The target is an HMA domain-containing protein from Hyphomicrobiales.

Target sequence: MSNLTDLSLVLKGFQMETVEMNVVGMDCASCVAKVDKGLRALPGVLDVNVSLNSTIAIVQIDPEIIGADILHETVVDLGYKVSN

Starting nanobody, numbered sequentially along the chain: EVQLVESGGGLVQPGGSLRLSCAASGVTYEINFVGWFRQAPGKGREFVATHYIIGGKPRTNYADSVKGRFTISRDNAGNSVYLQMNSLRAEDTAVYYCLFHEVDPDNPANKRTYWGQGTQVTVSS

The predicted pose of the binder on its target:
């Protein structure tokens, strides 16, 4: 599924970076949905995967548009913390 | 159809000032993120300044190289963004691009990023 979707991005010289964040304070499915929705709203965010079980958010970004610091600020503004 | 109009670039001496403007029209949804980026010859595009709103709280970020010298601002309607550039240096020479990001607040996968065509800023004596 993702392989076929990503082919045109690779052919266009697409750059992708993966940012992993531990999102502290997510304890329910609606928390996961809020984090997912908030991150997806940002420019340069290509995909978001948020796991309640591991409390990890994995975000694929275009590093020419957005970086990890704005992702971290967004999580904080949604009401959660990001830990190392 | 979304249209971006950039202006304000040009040739300026070191220590001088310029003000860049970028106006968007034809936007369907909310603009939640605006910014300025630049690209010098032979280099990648780099972040300069952004203004964005998450959860109703506005935030402004600057690249370390421009902090204290550049100021991003946005009009009340939110469809125009400005970059005031003071104390310009030769290393600020680049093509500057505005960025507007629109998102459906009810369905954030329905989003689109628009880039300006770029405006040349040249700092030279």
């Amino acid at each position: 599924m993702s392989n076929l979707t990503d082919l045109s991005l690779v052919l266009k010289g697409f750059q992708m970076e993966t940012v992993e964040m531990n999102v502290v304070g997510m304890d329910c499915a609606s928390c996961v949905a809020k984090v997912d929705k908030g991150l997806r709203a940002l420019p340069g965010v290509l995909d978001v995967n948020v796991s309640l079980n591991s409390t990890i958010a994995i975000v694929q970004i275009d590093p020419e548009i957005i970086g990890a610091d704005i992702l971290h600020e967004t999580v904080v503004d949604l009401g959660y913390k990001v830990s190392n | 159809e979304v249209q971006l109009v950039e202006s304000g670039g040009g040739l300026v001496q070191p220590g001088g000032s310029l003000r860049l403007s970028c106006a968007a029209s034809g936007v369907t949804y909310e603009i939640n993120f605006v910014g300025w980026f630049r690209q010098a010859p032979g280099k990648g595009r780099e972040f300069v300044a952004t203004h964005y709103i998450i959860g109703g709280k506005p935030r402004t970020n600057y690249a370390d190289s421009v902090k204290g010298r550049f100021t991003i601002s946005r009009d009340n309607a939110g469809n125009s963004v400005y970059l005031q550039m003071n104390s310009l240096r030769a290393e600020d020479t680049a093509v500057y691009y505005c960025l507007f990001h629109e998102v459906d607040p009810d369905n954030p996968a329905n989003k689109r990023t628009y880039w300006g065509q770029g405006t040349q800023v040249t700092v030279s004596s």

All structures and binding outcomes described here are computed predictions rather than measurements.

The first candidate replaces the binder's arginine 59 with histidine, proline 108 with glutamate and lysine 111 with methionine, and its predicted affinity is lower. It has no reliable pose, but the old contacts suggest why. Arg59, in CDR2, forms a salt bridge with target Asp77. In CDR3, Pro108 rests against target Lys37, Arg40 and Ala41, while Lys111 hydrogen-bonds to the backbone of target Arg40, Leu42 and Val45, which methionine's side chain cannot do. No single replacement can be blamed, and the starting design remains the running best.

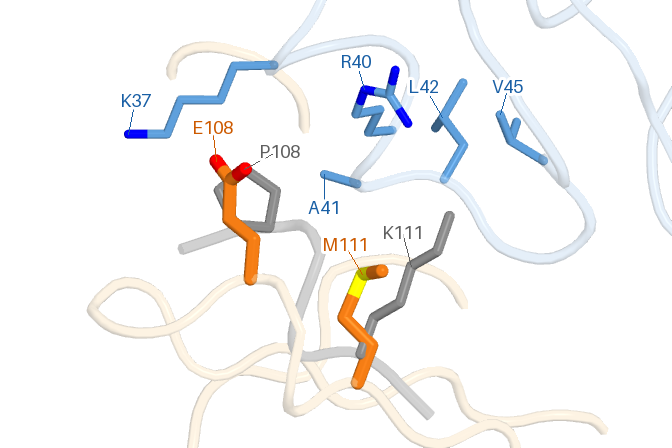
Lysine 111 to methionine and proline 108 to glutamate near target Lys37, Arg40 and Val45, with old side chains gray, new ones orange and target residues blue. Each close-up shows one of several predicted models, with close polar atoms joined by dashes; a bond that most other predictions lack is treated as absent in the text.

Changing phenylalanine 33 to isoleucine, lysine 57 to serine and aspartate 106 to glutamine is predicted to diminish binding sharply. The model cannot place this candidate with confidence. The binder's Lys57 and Asp106 only graze the target, whereas Phe33, in CDR1, lies against target Pro43 and Ile70, so losing its ring is a plausible but unproven cause.

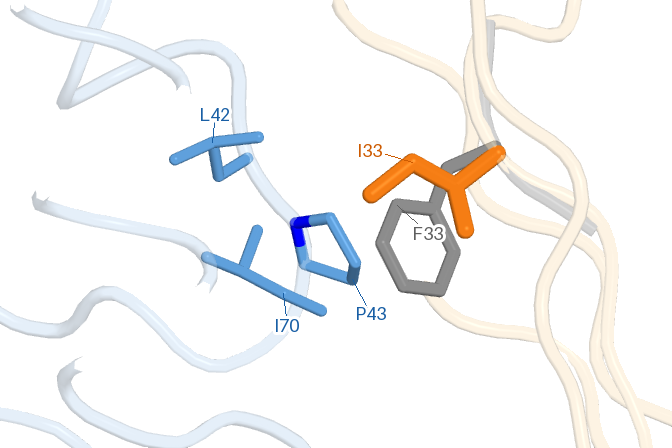
Phenylalanine 33 to isoleucine, overlaid on the earlier pose, with target Leu42, Pro43 and Ile70.

Threonine 113 to isoleucine, in CDR3, leaves predicted affinity essentially unchanged. Threonine hardly reaches target Pro43, while isoleucine meets both it and Ile65. Losses elsewhere may offset this gain, including hydrogen bonds from binder Asn61 to target Glu73 and from binder His101 to target Ala41. Threonine stays.

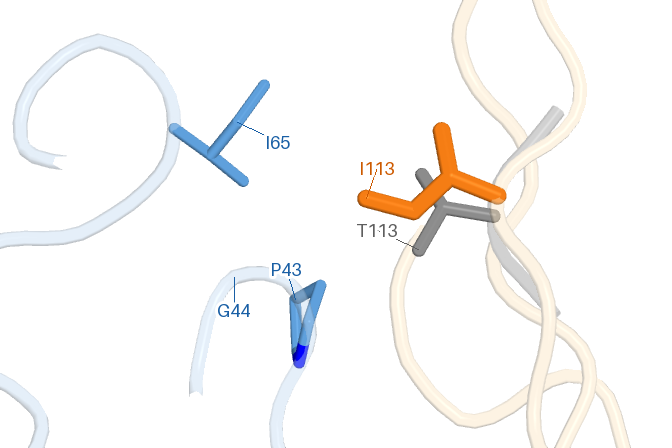
Threonine 113 to isoleucine beside target Pro43, Gly44 and Ile65.

Alanine 109 to arginine, also in CDR3, is predicted to boost binding. Alanine makes no lasting contact, but arginine lies against target Arg40, and the backbone of binder Pro105 gains a hydrogen bond to target Lys37. Arginines can stack despite their like charges, and the added contacts apparently outweigh the repulsion. This candidate becomes the running best.

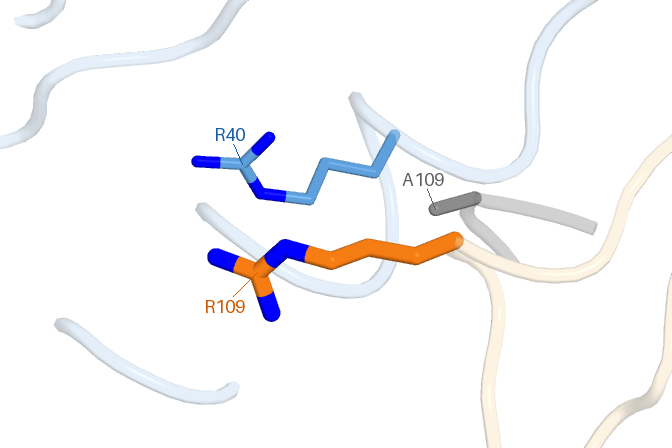
Alanine 109 to arginine beside target Arg40.

With histidine 101 to asparagine added, predicted affinity is higher. The smaller CDR3 residue gives up contact with target Leu42 but still touches Pro43 and hydrogen-bonds to the backbone of Ala41. Binder Leu99 now also reaches target Pro43, suggesting that the compact amide lets the loop settle more snugly. The replacement is carried forward.

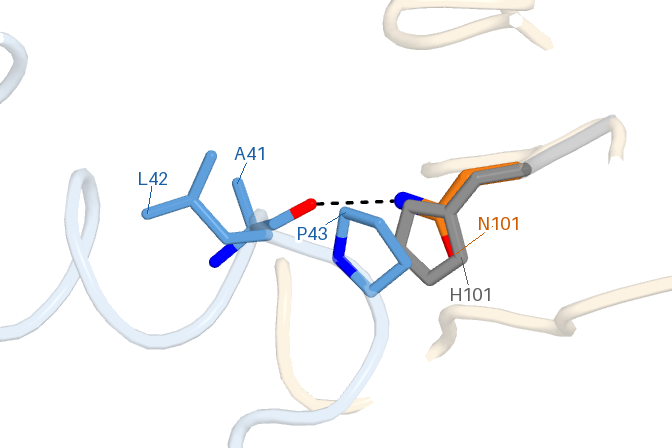
Histidine 101 to asparagine with target Ala41, Leu42 and Pro43.

Threonine 113 to isoleucine, tried on this new running best, makes no appreciable difference to predicted binding. Isoleucine again meets target Pro43 and Ile65, but binder Leu99 loses its hold on that proline. One nonpolar contact seems to be traded for another, and the replacement is dropped.

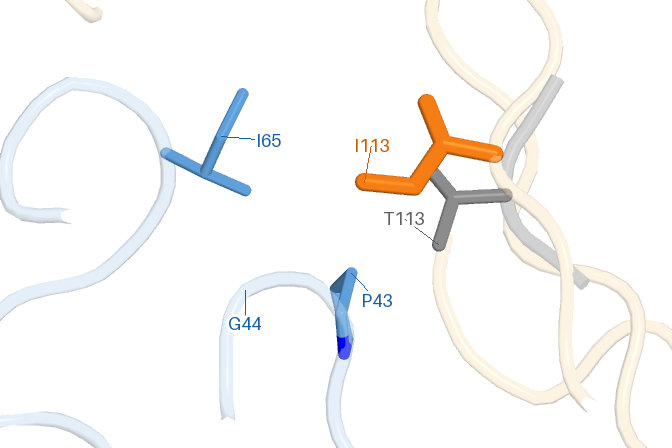
Threonine 113 to isoleucine near target Pro43 and Ile65.

Leucine 99 to phenylalanine, at the base of CDR3, gives a much lower predicted affinity. The ring still touches target Pro43. Farther off, binder Ile54 shifts from target Leu42 toward Asp77, and binder Asn61 loses its hydrogen bond to target Glu73. The added bulk may push the nanobody out of register, though these changes hardly explain so large a drop.

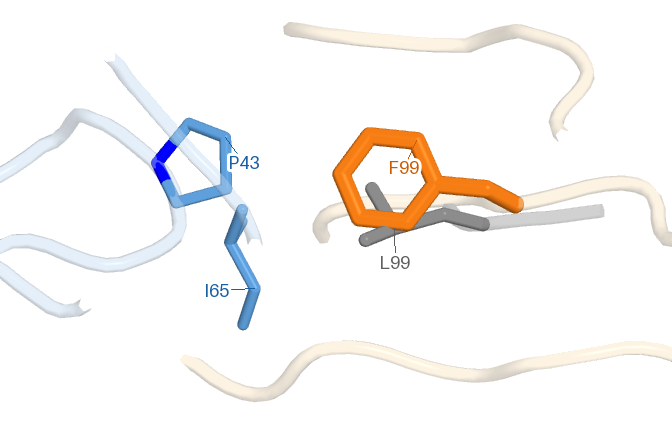
Leucine 99 to phenylalanine with target Pro43 and Ile65.

Together, isoleucine 54 to valine, glycine 55 to alanine and proline 108 to valine are predicted to boost binding. In CDR2, Val54 keeps contact with target Thr74 and Leu78 and exchanges Leu42 for Asp77, while Ala55, like the glycine, only brushes target Asp77. In CDR3, Val108 retains target Lys37 and Ala41 but leaves Arg40. Compact nonpolar side chains may suit these helical surfaces, although the contacts single out no cause. All three enter the running best.

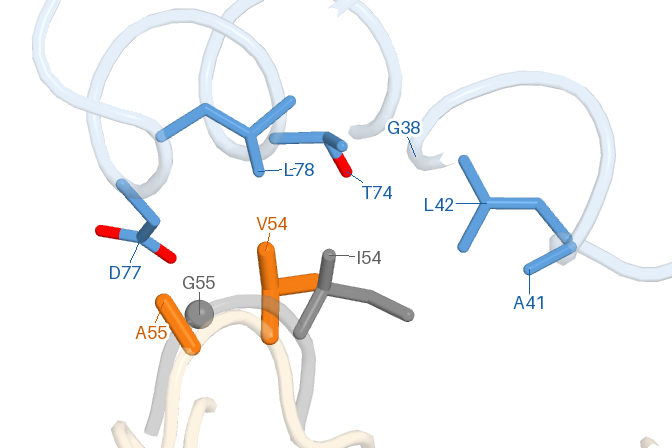
Isoleucine 54 to valine and glycine 55 to alanine near target Leu42, Thr74, Asp77 and Leu78.

Predicted affinity holds steady after proline 105 to glutamate. This CDR3 position hydrogen-bonds to target Lys37 through its backbone both before and after, which probably makes the side chain less important. No salt bridge appears, and proline is retained.

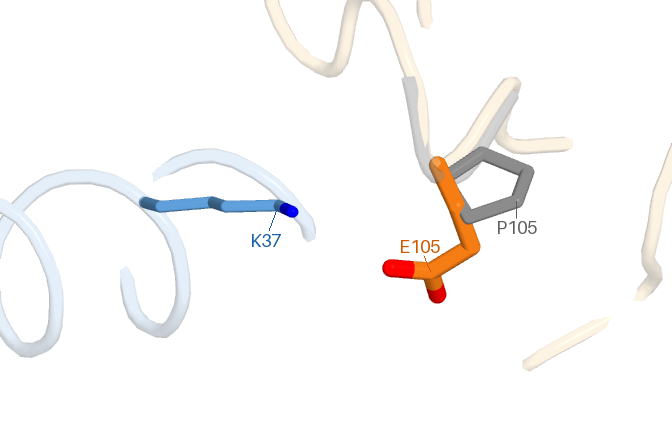
Proline 105 to glutamate beside target Lys37.

A candidate combining phenylalanine 33 to tyrosine, threonine 50 to valine and asparagine 101 to tyrosine has a far lower predicted affinity. No dependable pose emerges. Binder Thr50 scarcely touches target Ile70, but Phe33 and Asn101 both sit against target Pro43. Enlarging both could crowd that site and cost the hydrogen bond to target Ala41, though the effects cannot be separated.

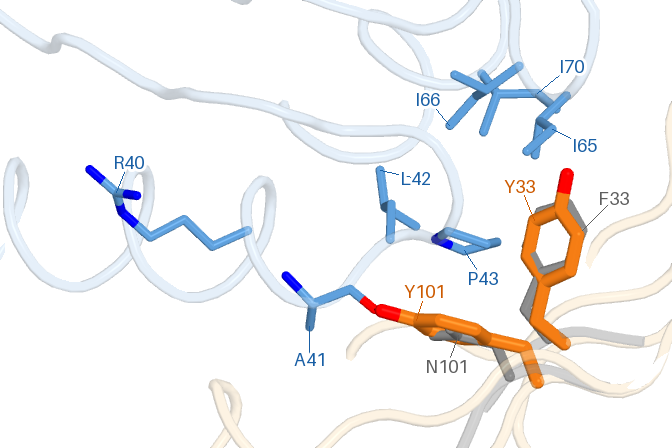
Asparagine 101 to tyrosine and phenylalanine 33 to tyrosine around target Ala41, Pro43 and Ile70.

Alanine 55 to asparagine is predicted neither to boost nor to diminish binding. Asparagine turns a glancing contact into a hydrogen bond with the backbone of target Asp77. Such a bond may merely replace one made with water, and the running best keeps alanine.

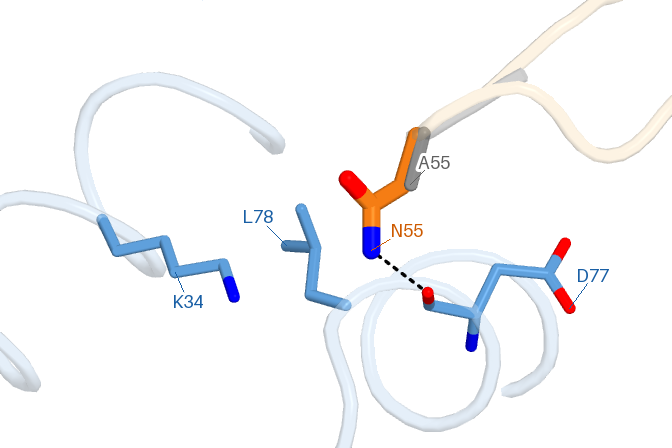
Alanine 55 to asparagine near target Asp77 and Leu78.

Asparagine 101 to serine is predicted to diminish binding greatly. Serine still touches target Pro43, but the hydrogen bond to the backbone of target Ala41 disappears, as does binder Leu99's contact with the proline. Histidine and asparagine both make that bond, so serine is probably too short.

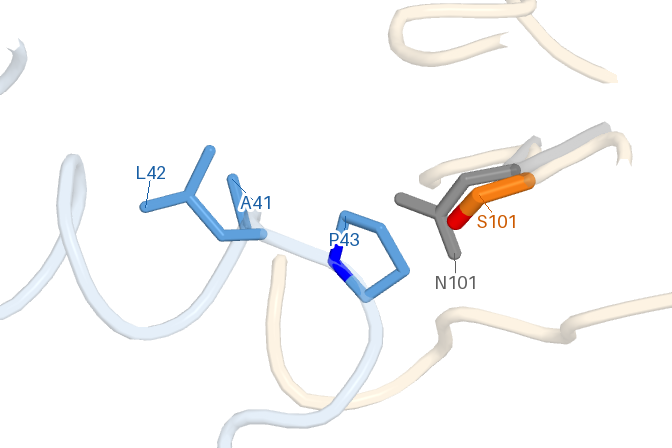
Asparagine 101 to serine with target Ala41, Leu42 and Pro43.

Predicted affinity is much lower with arginine 59 to histidine, leucine 99 to tryptophan and threonine 113 to tyrosine. The pose is too uncertain to read. Histidine, shorter and mostly neutral, is unlikely to preserve the salt bridge to target Asp77, and two large rings now occupy positions beside target Pro43. Either could contribute.

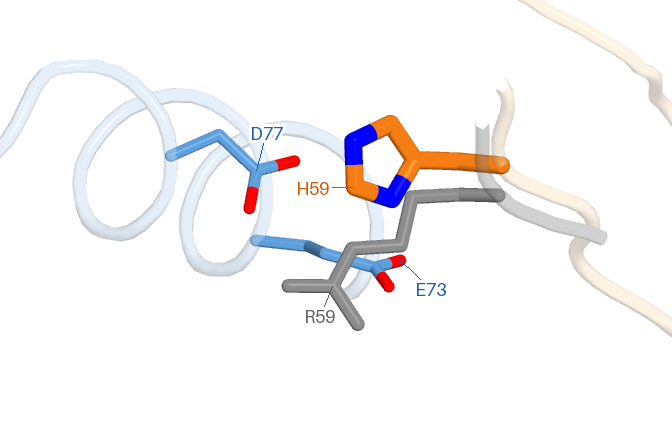
Arginine 59 to histidine with target Glu73 and Asp77.

On its own, leucine 99 to arginine is predicted to diminish binding severely, and no credible pose is found. A long, charged side chain replaces one that fits against nonpolar target Pro43. Taken with the phenylalanine result, this suggests little room for anything larger than leucine.

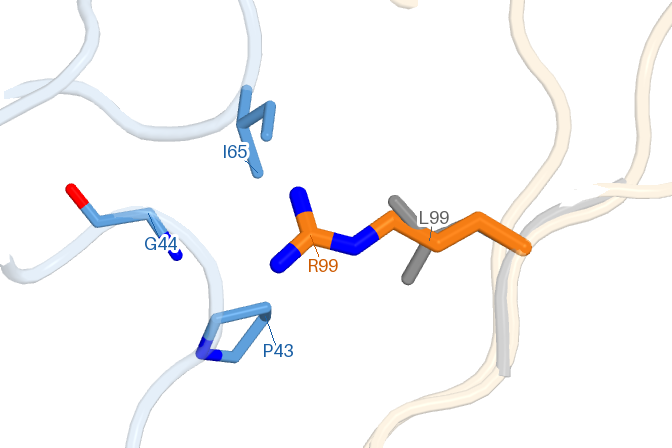
Leucine 99 to arginine, overlaid on the earlier pose, near target Pro43, Gly44 and Ile65.

Valine 54 to threonine, proline 105 to tyrosine and arginine 109 to tyrosine leave predicted affinity about where it was. Binder Thr54 hydrogen-bonds to target Asp77 but loses Leu78, and binder Ala55 now contacts both. Binder Tyr105 adds packing against target Lys37 and Ala41, while Tyr109 contacts and hydrogen-bonds to target Arg40 without charge repulsion. However, binder Asn61 loses its bond to target Glu73, and binder Val108 leaves target Ala41. Gains and losses appear to cancel, and none of the three is kept.

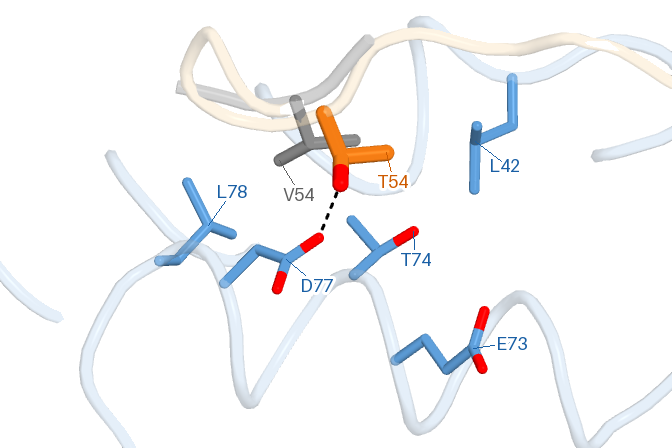
Valine 54 to threonine near target Thr74, Asp77 and Leu78.

Asparagine 32 to threonine, valine 54 to leucine and arginine 59 to serine yield a far lower predicted affinity. Binder Leu54 keeps valine's partners, but Thr32, in CDR1, loses the hydrogen bond to the backbone of target Ala41, and Ser59 forfeits the salt bridge to target Asp77. Binder Tyr52 abandons target Ile70 and Glu73 to bond with Asp77, which binder Lys57 no longer contacts. The lost polar anchors probably matter, though none is tested alone.

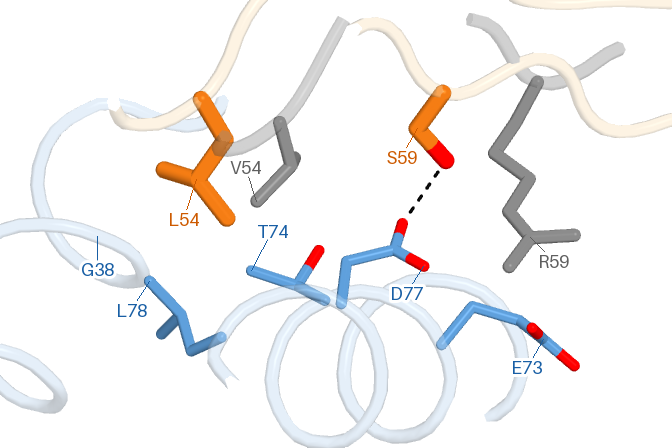
Valine 54 to leucine and arginine 59 to serine near target Glu73, Thr74, Asp77 and Leu78.

The best design overall carries isoleucine 54 to valine, glycine 55 to alanine, histidine 101 to asparagine, proline 108 to valine and alanine 109 to arginine. Its predicted affinity is far higher than that of the starting nanobody, and its interface is modelled with confidence.

Final sequence: EVQLVESGGGLVQPGGSLRLSCAASGVTYEINFVGWFRQAPGKGREFVATHYIVAGKPRTNYADSVKGRFTISRDNAGNSVYLQMNSLRAEDTAVYYCLFNEVDPDNVRNKRTYWGQGTQVTVSS

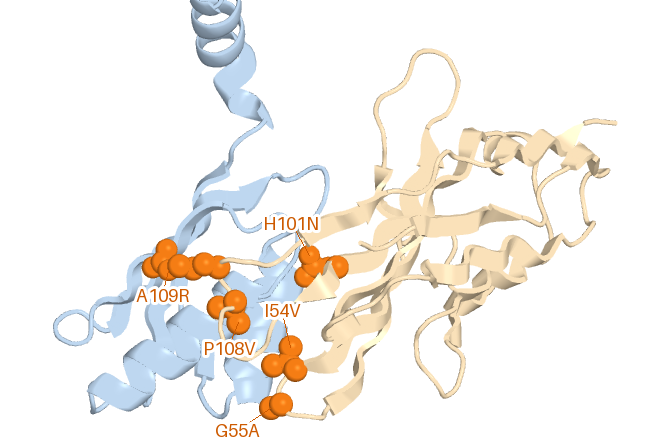
The final complex, with the target pale blue, the binder pale orange and side chains that differ from the start as orange spheres.

Against this target, the predictions favor a binder that hydrogen-bonds to the exposed backbone where a helix runs into a loop, from target Arg40 to Val45. Binder Asn32, Asn101 and Lys111 do this, with the clearest evidence at position 101, which needs a compact donor with enough reach. The nonpolar patch of target Pro43, Ile65 and Ile70 is covered by binder Phe33, Leu99 and the framework residues Phe37 and Trp115. Along the helix bearing target Glu73 and Asp77, the favored arrangement has binder Tyr52 and Asn61 as hydrogen-bond partners, Arg59 as a positive charge and a small branched residue at 54. Binder position 109 benefits from a side chain large enough to reach target Arg40.

The predictions argue against bulk or charge at binder position 99 and against shortening 101 to serine. They also discourage replacing binder Phe33 or Arg59, although those changes occur only in combinations. Extra contacts from binder positions 55, 105 and 113 bring no clear predicted gain.